The target was a bacterial nucleotidyltransferase, or possibly one domain of it. Its binding site combined a hydrophobic patch with acidic and basic residues on nearby loops, strands and helices.

Target sequence: MNEQLEKFLKVLKILLKKLDGIDFALLGTFNLSLQGIEIIPGDLDLLTDDEGIEKISQIFKSTVAKEKEVGYKETQFQIEGIEVHVVSNKKNSLRPQNFKKHLVWIEKEGLKIPCMSLESELSFYQQAGREKDRGKVRLIQERLQKLK

Starting design, a 72-residue minibinder: QLSISELAEAVLSEARRRFPKHFDPKTGRPVNLSAEEGAKLFKQVAADFKPTEEEAANLLARFLHRFFFPHQ

Predicted complex (target, then binder):
């Protein structure tokens, strides 16, 4: 938990500063870790809207790709060796359309971090049904049960 | 009346029956299909179940996220 999490927090601090004024939320394993799930973060994943992904790609000079069927956009870049992956949300996505209504604000080491709720993460992983996410579903369910 | 999850599995089962050469018989995963080709195939099969517009969009998103979108 310690060294890898500290690297992710350092990168997140850079992102929070550079993305000031852009609406986004933390997703994925780092989000789960910040919300009390014992898991090693893989990538630093962000959710935003179409305006946000275009602005982010301009800041980091990365290429935006558009998925043809669902219409979401994605871009990726690295900060200090950490892969940052950004996706835009779309009406045909399994994630909430108005993602800002599903934020949980996490305070960590002086940072105020916009995170997608564990309930929204659980809903996504359950709907997608990917084999690789079975462990994540179980861990999220266990965490949500403890918070009741 | 089928839940959306049951409907998703029913459509996938029918897709595998109708287009067996496009699914690995051991894993059930699509083979030799791009995301665009898979989407077209899945939409064709799903239409026979007469989903609402919202159901059809959700069913397609489930299929694509499961088999074609590794980074979400």
């Amino acid at each position: 938990m310690n060294e890898q999490l500290e690297k992710f927090l350092k990168v997140l601090k850079i992102l929070l500063k550079k993305l000031d004024g852009i609406d986004f939320a933390l997703l994925g394993t780092f989000n789960l870790s910040l919300q009390g799930i014992e898991i090693i973060p893989g990538d630093l994943d962000l959710l935003t809207d179409d305006e946000g992904i275009e602005k982010i790609s301009q800041i980091f000079k990365s290429t935006v790709a558009k998925e043809k069927e669902v219409g979401y956009k994605e871009t990726q870049f690295q900060i200090e060796g950490i892969e940052v992956h950004v996706v835009s949300n779309k009406k045909n996505s399994l994630r909430p359309q108005n993602f800002k209504k599903h934020l949980v604000w996490i305070e960590k080491e002086g940072l105020k971090i916009p995170c997608m709720s564990l309930e929204s993460e659980l809903s996504f992983y359950q709907q997608a049904g990917r084999e690789k996410d079975r462990g994540k579903v179980r861990l999220i369910q266990e965490r949500l049960q403890k918070l009741k | 009346q089928l839940s959306i999850s049951e409907l998703a599995e029913a459509v996938l089962s029918e897709a595998r029956r109708r287009f067996p050469k496009h699914f690995d018989p051991k894993t059930g995963r699509p083979v030799n299909l791009s995301a665009e080709e898979g989407a077209k195939l899945f939409k064709q099969v799903a239409a026979d179940f007469k989903p609402t517009e919202e159901e059809a969009a959700n069913l397609l998103a489930r299929f694509l996220h499961r088999f074609f979108f590794p980074h979400q």

The binder's second helix lay against target Lys68 and Glu69, its third helix covered target Leu94 and Phe124, and its C-terminal loop reached target Tyr72, Arg130 and Lys132. All structures and binding outcomes described here were computed, not measured. Each mutant was made from and compared with the best design so far, called the reference.

## Mutant 1: K43A and N58Q

Binder Lys43 formed a salt bridge with target Glu69, and binder Asn58 hydrogen-bonded to target Gln127. Together, K43A and N58Q were predicted to destabilize the complex severely. No reliable binding mode emerged. Loss of the charge pair may have contributed, but the two effects were not separated.

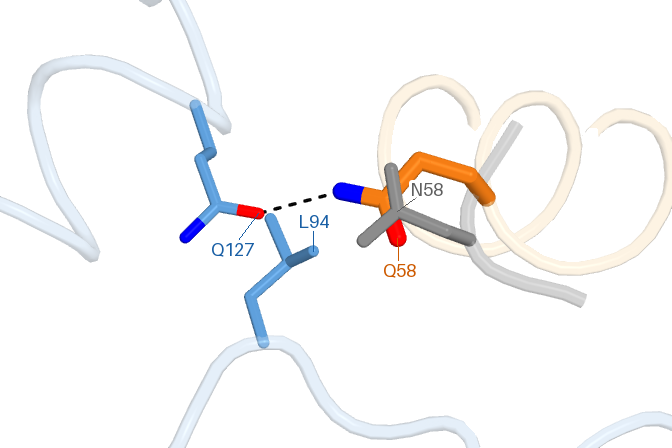
N58Q near target Leu94 and Gln127, with the old side chain in gray, the new one in orange and target residues in blue. In every panel, a dashed line is a polar contact in that particular model; the text follows the consensus of the predictions, so the two can differ.

## Mutant 2: A39E and F69L

A39E changed an alanine resting on target Glu69, while F69L removed a ring touching target Glu67, Val70 and Tyr72. The pair was predicted to impair binding. Leucine lost the Tyr72 contact and a backbone hydrogen bond to target Arg130, and the new glutamate probably repelled target Glu69.

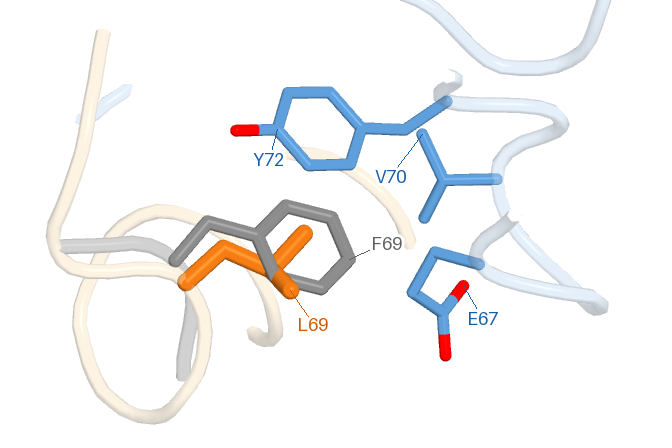
F69L with target Glu67, Val70 and Tyr72.

## Mutant 3: L64A and R66K

Binder Leu64 lay against target Glu69, and binder Arg66 against target Gly129. Introducing L64A and R66K was predicted to be strongly deleterious. The binder's placement became uncertain, possibly because the smaller side chains filled the interface less well.

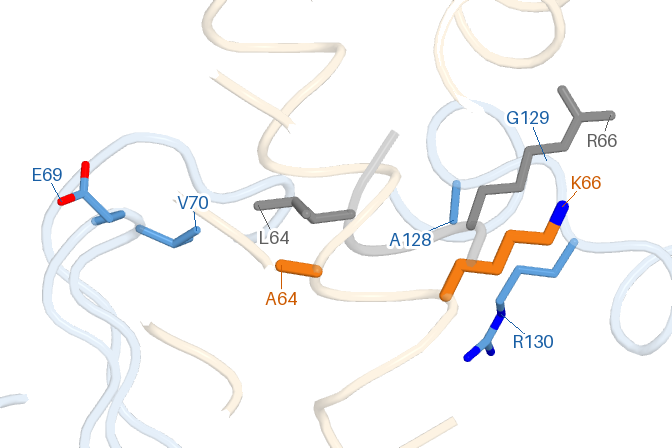
R66K and L64A with target Glu69, Val70, Gly129 and Arg130.

## Mutant 4: E36D and R62L

E36D shortened a glutamate paired with target Lys68 and close to target Glu69. R62L replaced an arginine touching target Gln127. The mutations were predicted to impair binding greatly, and the model was too uncertain to assign contacts. Both side chains may have lacked the necessary reach.

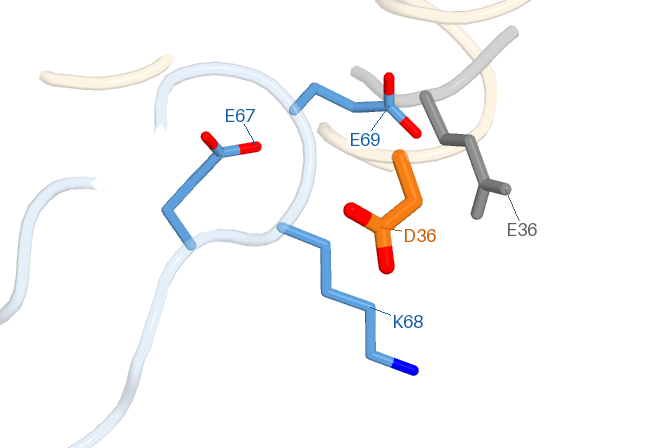
E36D beside target Glu67, Lys68 and Glu69.

## Mutant 5: H65D and Q72F

Binder His65 covered target Leu94 and Phe124, while binder Gln72 touched target Tyr72 and bonded through its backbone to target Arg95. H65D with Q72F was predicted to destabilize the complex sharply. No dependable arrangement was found. The cost of burying aspartate's charge against hydrophobic residues was one plausible cause.

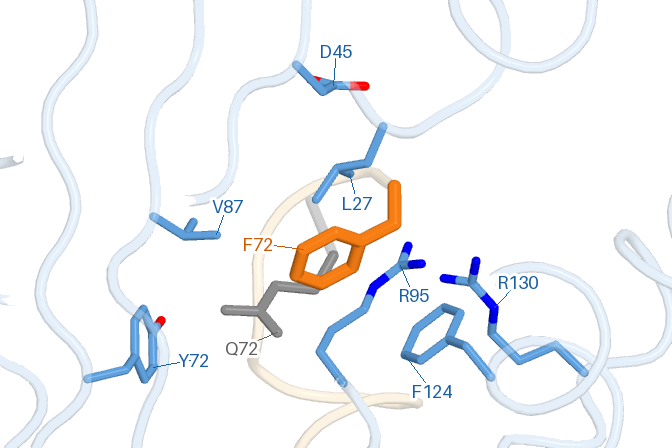
Q72F among target Leu27, Tyr72, Val87, Arg95 and Phe124.

## Mutant 6: A35G and N58Y

A35G removed a methyl group grazing target Glu69, and N58Y replaced the asparagine bonded to target Gln127. This combination was predicted to be highly deleterious. Glycine made no persistent contact and tyrosine lay on target Leu94, while binder Arg62 gained a hydrogen bond to the target Gln127 backbone. Glycine may have loosened its helix, or tyrosine may have been too bulky.

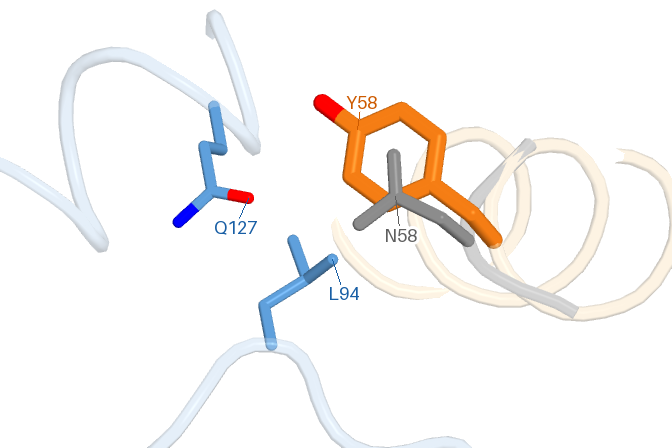
N58Y with target Leu94 and Gln127.

## Mutant 7: A39N and R62Y

Binder Ala39 and Arg62 touched target Glu69 and Gln127, respectively. A39N and R62Y were predicted to impair binding severely. Without a trustworthy model of the complex, crowding by the amide or the rigid ring remained a conjecture.

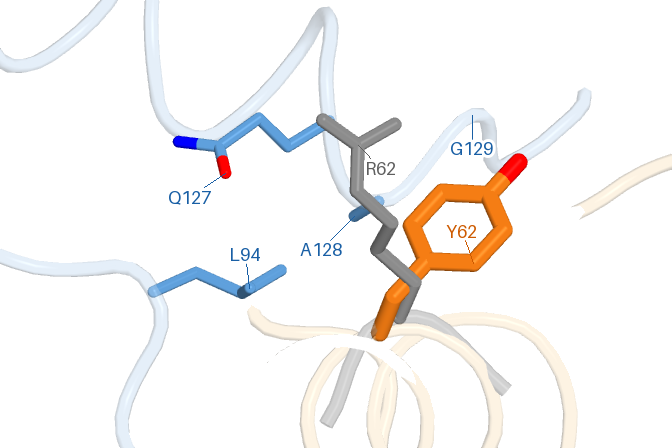
R62Y overlaid on the reference pose, with target Leu94, Gln127, Ala128 and Gly129.

## Mutant 8: A39E and A61S

A39E and A61S replaced alanines facing target Glu69 and Leu94, respectively. They were predicted to destabilize the complex greatly, leaving its geometry unresolved. Charge repulsion may have recurred as in mutant 2, and serine's hydroxyl may have been a poor match for leucine.

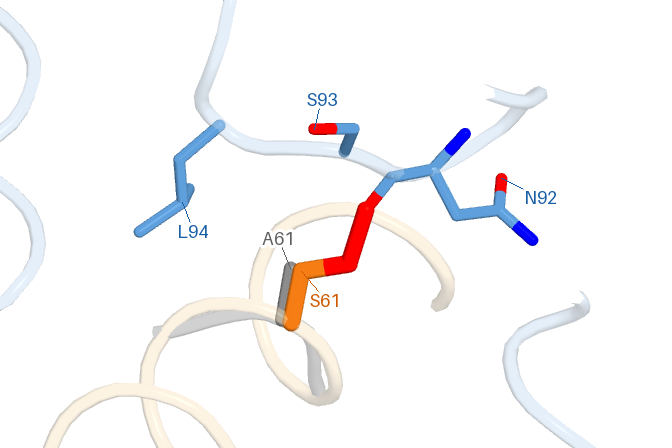
A61S beside target Asn92, Ser93 and Leu94.

## Mutant 9: P70Y and Q72V

Binder Pro70 made a backbone hydrogen bond to target Lys132, and binder Gln72 contacted target Tyr72 and Arg95. P70Y with Q72V was predicted to be neutral. The new tyrosine kept the backbone bond and added one to target Arg130, whereas valine retained only the target Tyr72 contact. Gain and loss may have cancelled, and the starting design remained the reference.

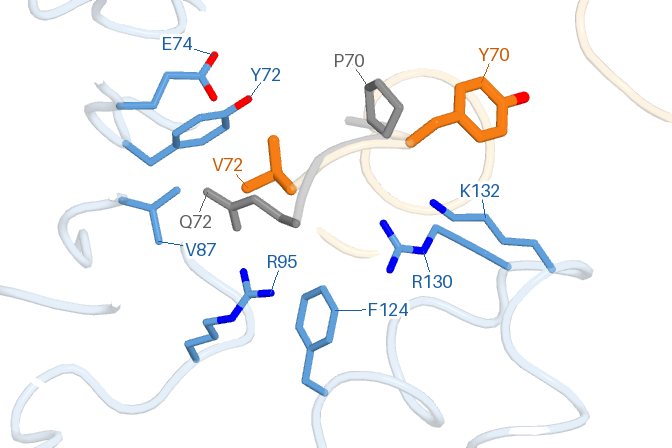
Q72V and P70Y with target Tyr72, Arg95, Arg130 and Lys132.

## Mutant 10: L64V and H65S

L64V shortened the leucine on target Glu69, and H65S removed the ring over target Leu94 and Phe124. The mutant was predicted to be strongly deleterious. Valine touched target Glu67, Val70 and Tyr72, serine hydrogen-bonded to that tyrosine, and neighbouring binder residues gained contacts. These apparently could not compensate for losing the ring from the hydrophobic patch.

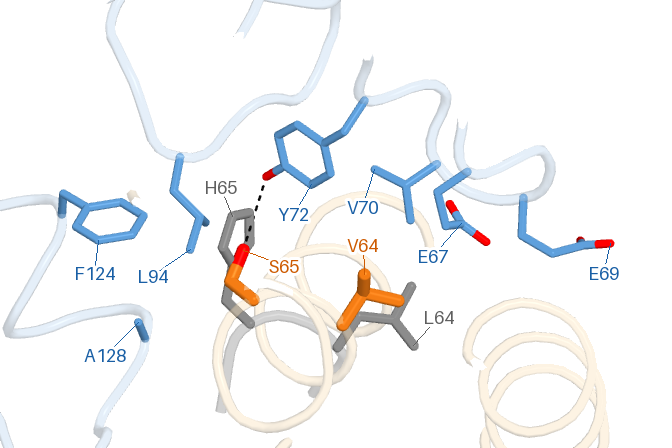
H65S and L64V with target Glu69, Val70, Tyr72, Leu94 and Phe124.

## Mutant 11: A35G and A61G

Binder Ala35 brushed target Glu69, and binder Ala61 sat on target Leu94. Changing both to glycine was predicted to impair binding substantially. Binder Gly35 had no stable partner, Gly61 only grazed target Asn92 and Leu94, and binder Leu64 left target Glu69. Reduced packing and more flexible helices were likely contributors.

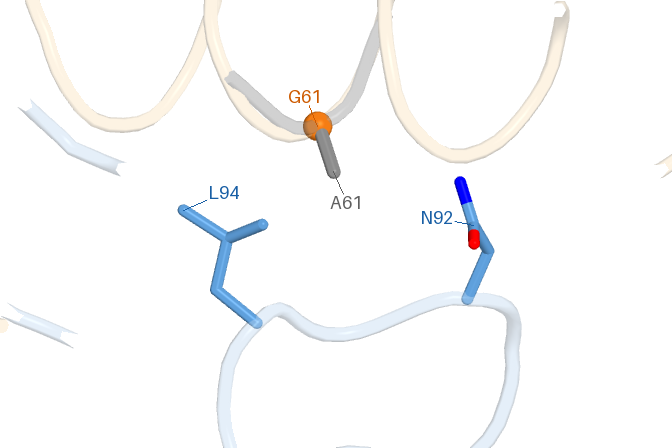
A61G near target Asn92 and Leu94.

## Mutant 12: A61T and H71R

A61T enlarged the residue on target Leu94, and H71R replaced a histidine lying on target His85. The pair was predicted to stabilize the complex and became the reference.

Both contacts persisted. The arginine added salt bridges to target Asp43 and Glu83, a hydrogen bond to target Gln76 and a backbone bond to target Arg130. Elsewhere, binder Glu36 and His65 gained packing against target Glu69 and Ala128, respectively, while binder Asn58 lost its bond to target Gln127. A long cation reaching acidic groups offered a likely explanation, although threonine may also have helped.

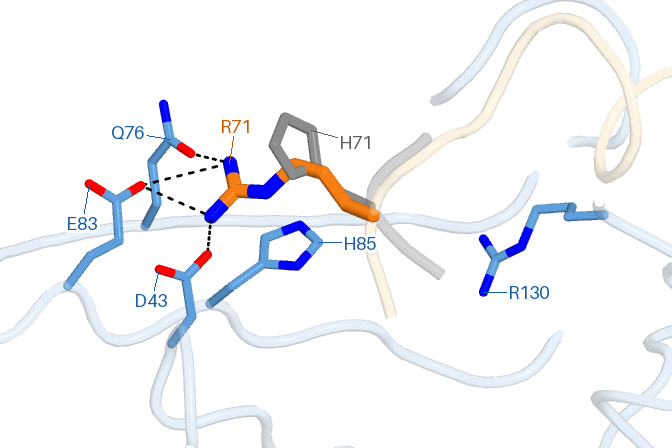
H71R with target Asp43, Gln76, Glu83, His85 and Arg130.

## Mutant 13: E54D and H65W

Binder Glu54 had no lasting target contact, whereas binder His65 now touched target Leu94, Phe124 and Ala128. E54D and H65W were predicted to improve binding, and both were carried forward. Tryptophan met the same partners and aspartate just reached target Asn92, although the binder's terminal loop lost contacts with target Arg130 and Val87. The larger indole probably covered the hydrophobic patch more completely.

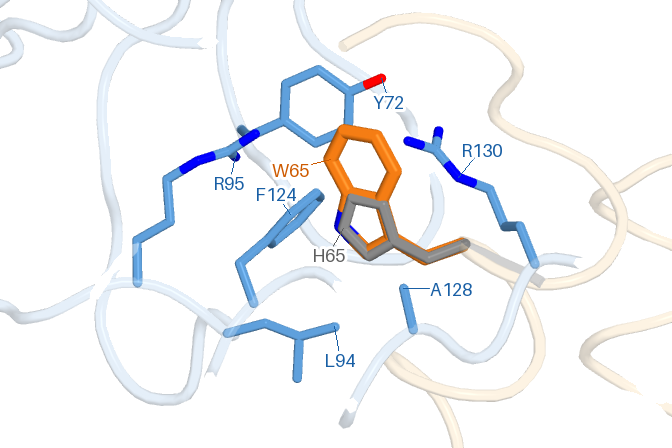
H65W among target Tyr72, Leu94, Phe124 and Ala128.

## Mutant 14: F68Y and P70D

F68Y altered a residue with no consistent target partner, and P70D replaced the proline whose backbone bonded to target Lys132. Predicted to be beneficial, this mutant became the next reference. Aspartate kept the bond and added a salt bridge to the same lysine, while binder Asp54 paired with target Lys91. Since the new tyrosine still lacked a partner, the charge pairs seemed the likelier cause.

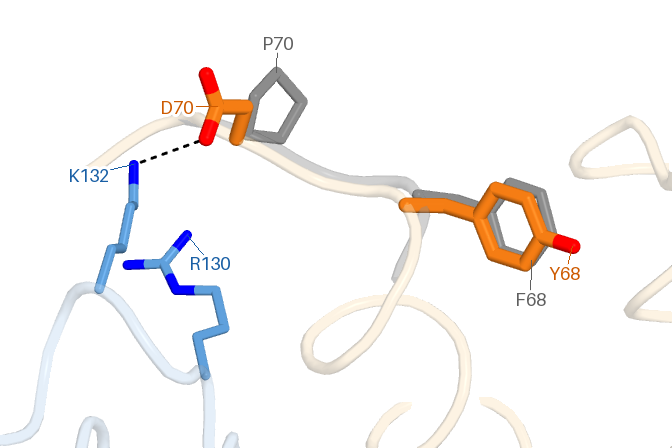
P70D and F68Y with target Arg130 and Lys132.

## Mutant 15: A57V and Q72H

Binder Ala57 rested on target Asn92. Binder Gln72 now touched target Leu27 and Phe124 and hydrogen-bonded to target Arg95 and, through its backbone, Tyr125. A57V with Q72H was predicted to destabilize the complex. Valine kept its partner, but histidine exchanged target Arg95 and Phe124 for Asp45, Val87 and Lys136. Glutamine's flexible amide may have suited this spot better.

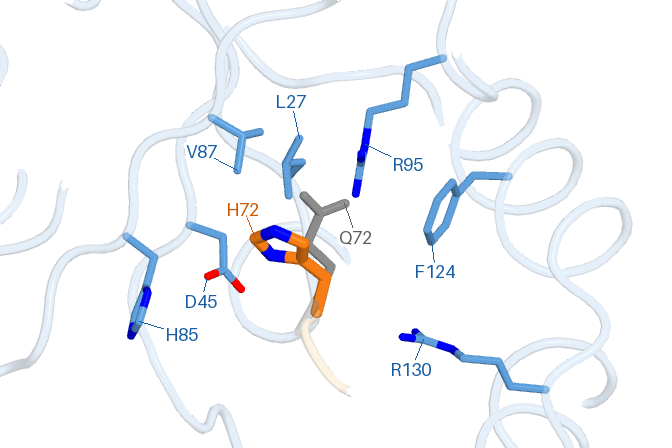
Q72H with target Leu27, Asp45, Val87, Arg95 and Phe124.

## Mutant 16: D54E and W65Y

D54E lengthened the aspartate paired with target Lys91. W65Y replaced an indole that hydrogen-bonded to target Tyr72 and also touched target Leu94, Phe124, Ala128 and Arg130. The net effect was predicted to be neutral, so the reference was kept. Tyrosine still covered the hydrophobic patch and bonded to target Asn92 instead. Salt bridges to target Lys91 and Glu74 disappeared, suggesting that neither was essential here.

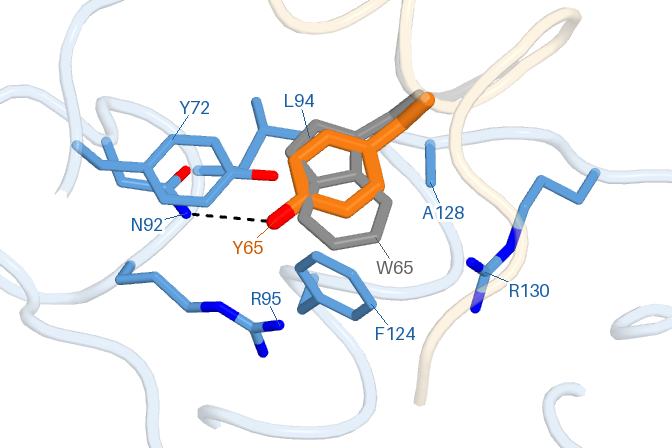
W65Y with target Tyr72, Asn92, Leu94, Phe124 and Ala128.

## Mutant 17: R62Y and R66Y

Binder Arg62 hydrogen-bonded to target Gln127, and binder Arg66 skimmed target Ala128, Gly129 and Arg130. Replacing both with tyrosine was predicted to impair binding severely, and no credible docking remained. Rigid rings may have fitted this edge less well than flexible arginines.

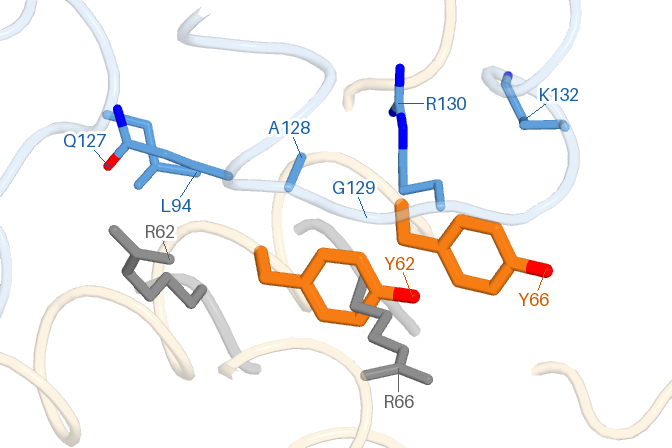
R62Y and R66Y with target Gln127, Ala128, Gly129 and Arg130.

## Final design and interface preferences

Mutant 14 was the best design overall, carrying E54D, A61T, H65W, F68Y, P70D and H71R. Together these were predicted to improve binding greatly over the start, with a confidently modelled interface.

Final sequence: QLSISELAEAVLSEARRRFPKHFDPKTGRPVNLSAEEGAKLFKQVAADFKPTEDEAANLLTRFLWRFYFDRQ

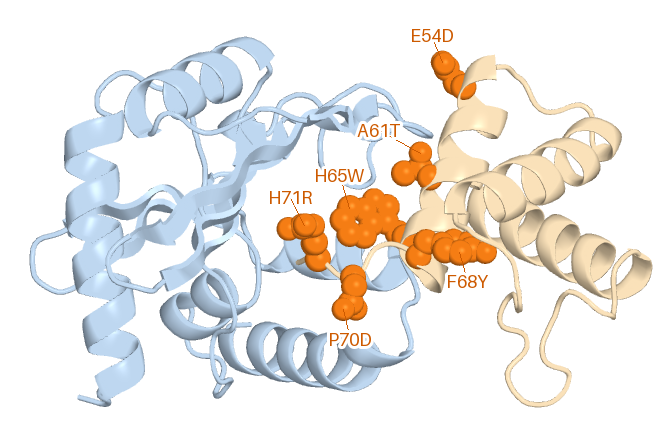
The final complex, with the target in pale blue, the binder in pale orange and side chains that differ from the start as orange spheres.

The binder's third helix and terminal loop carried most of the interface. Because mutations came in pairs, preferences at single positions remained inferences. The predictions favored a large aromatic residue, tryptophan or tyrosine, at binder position 65 over target Leu94, Phe124 and Ala128, supported by binder Thr61, Leu64 and Phe69. Around this core they favored complementary polar groups: binder Asp70 beside target Lys132, binder Arg71 near target acids (Glu74 in the final model), binder Arg62 on target Gln127, and binder Gln72 by target Arg95.

The predictions disfavored aspartate or serine at binder position 65, glycine in the interface helices, smaller residues at binder position 64, and leucine or tyrosine in place of binder Arg62. They also favored keeping alanine at binder position 39, avoiding a larger or acidic side chain against target Glu69.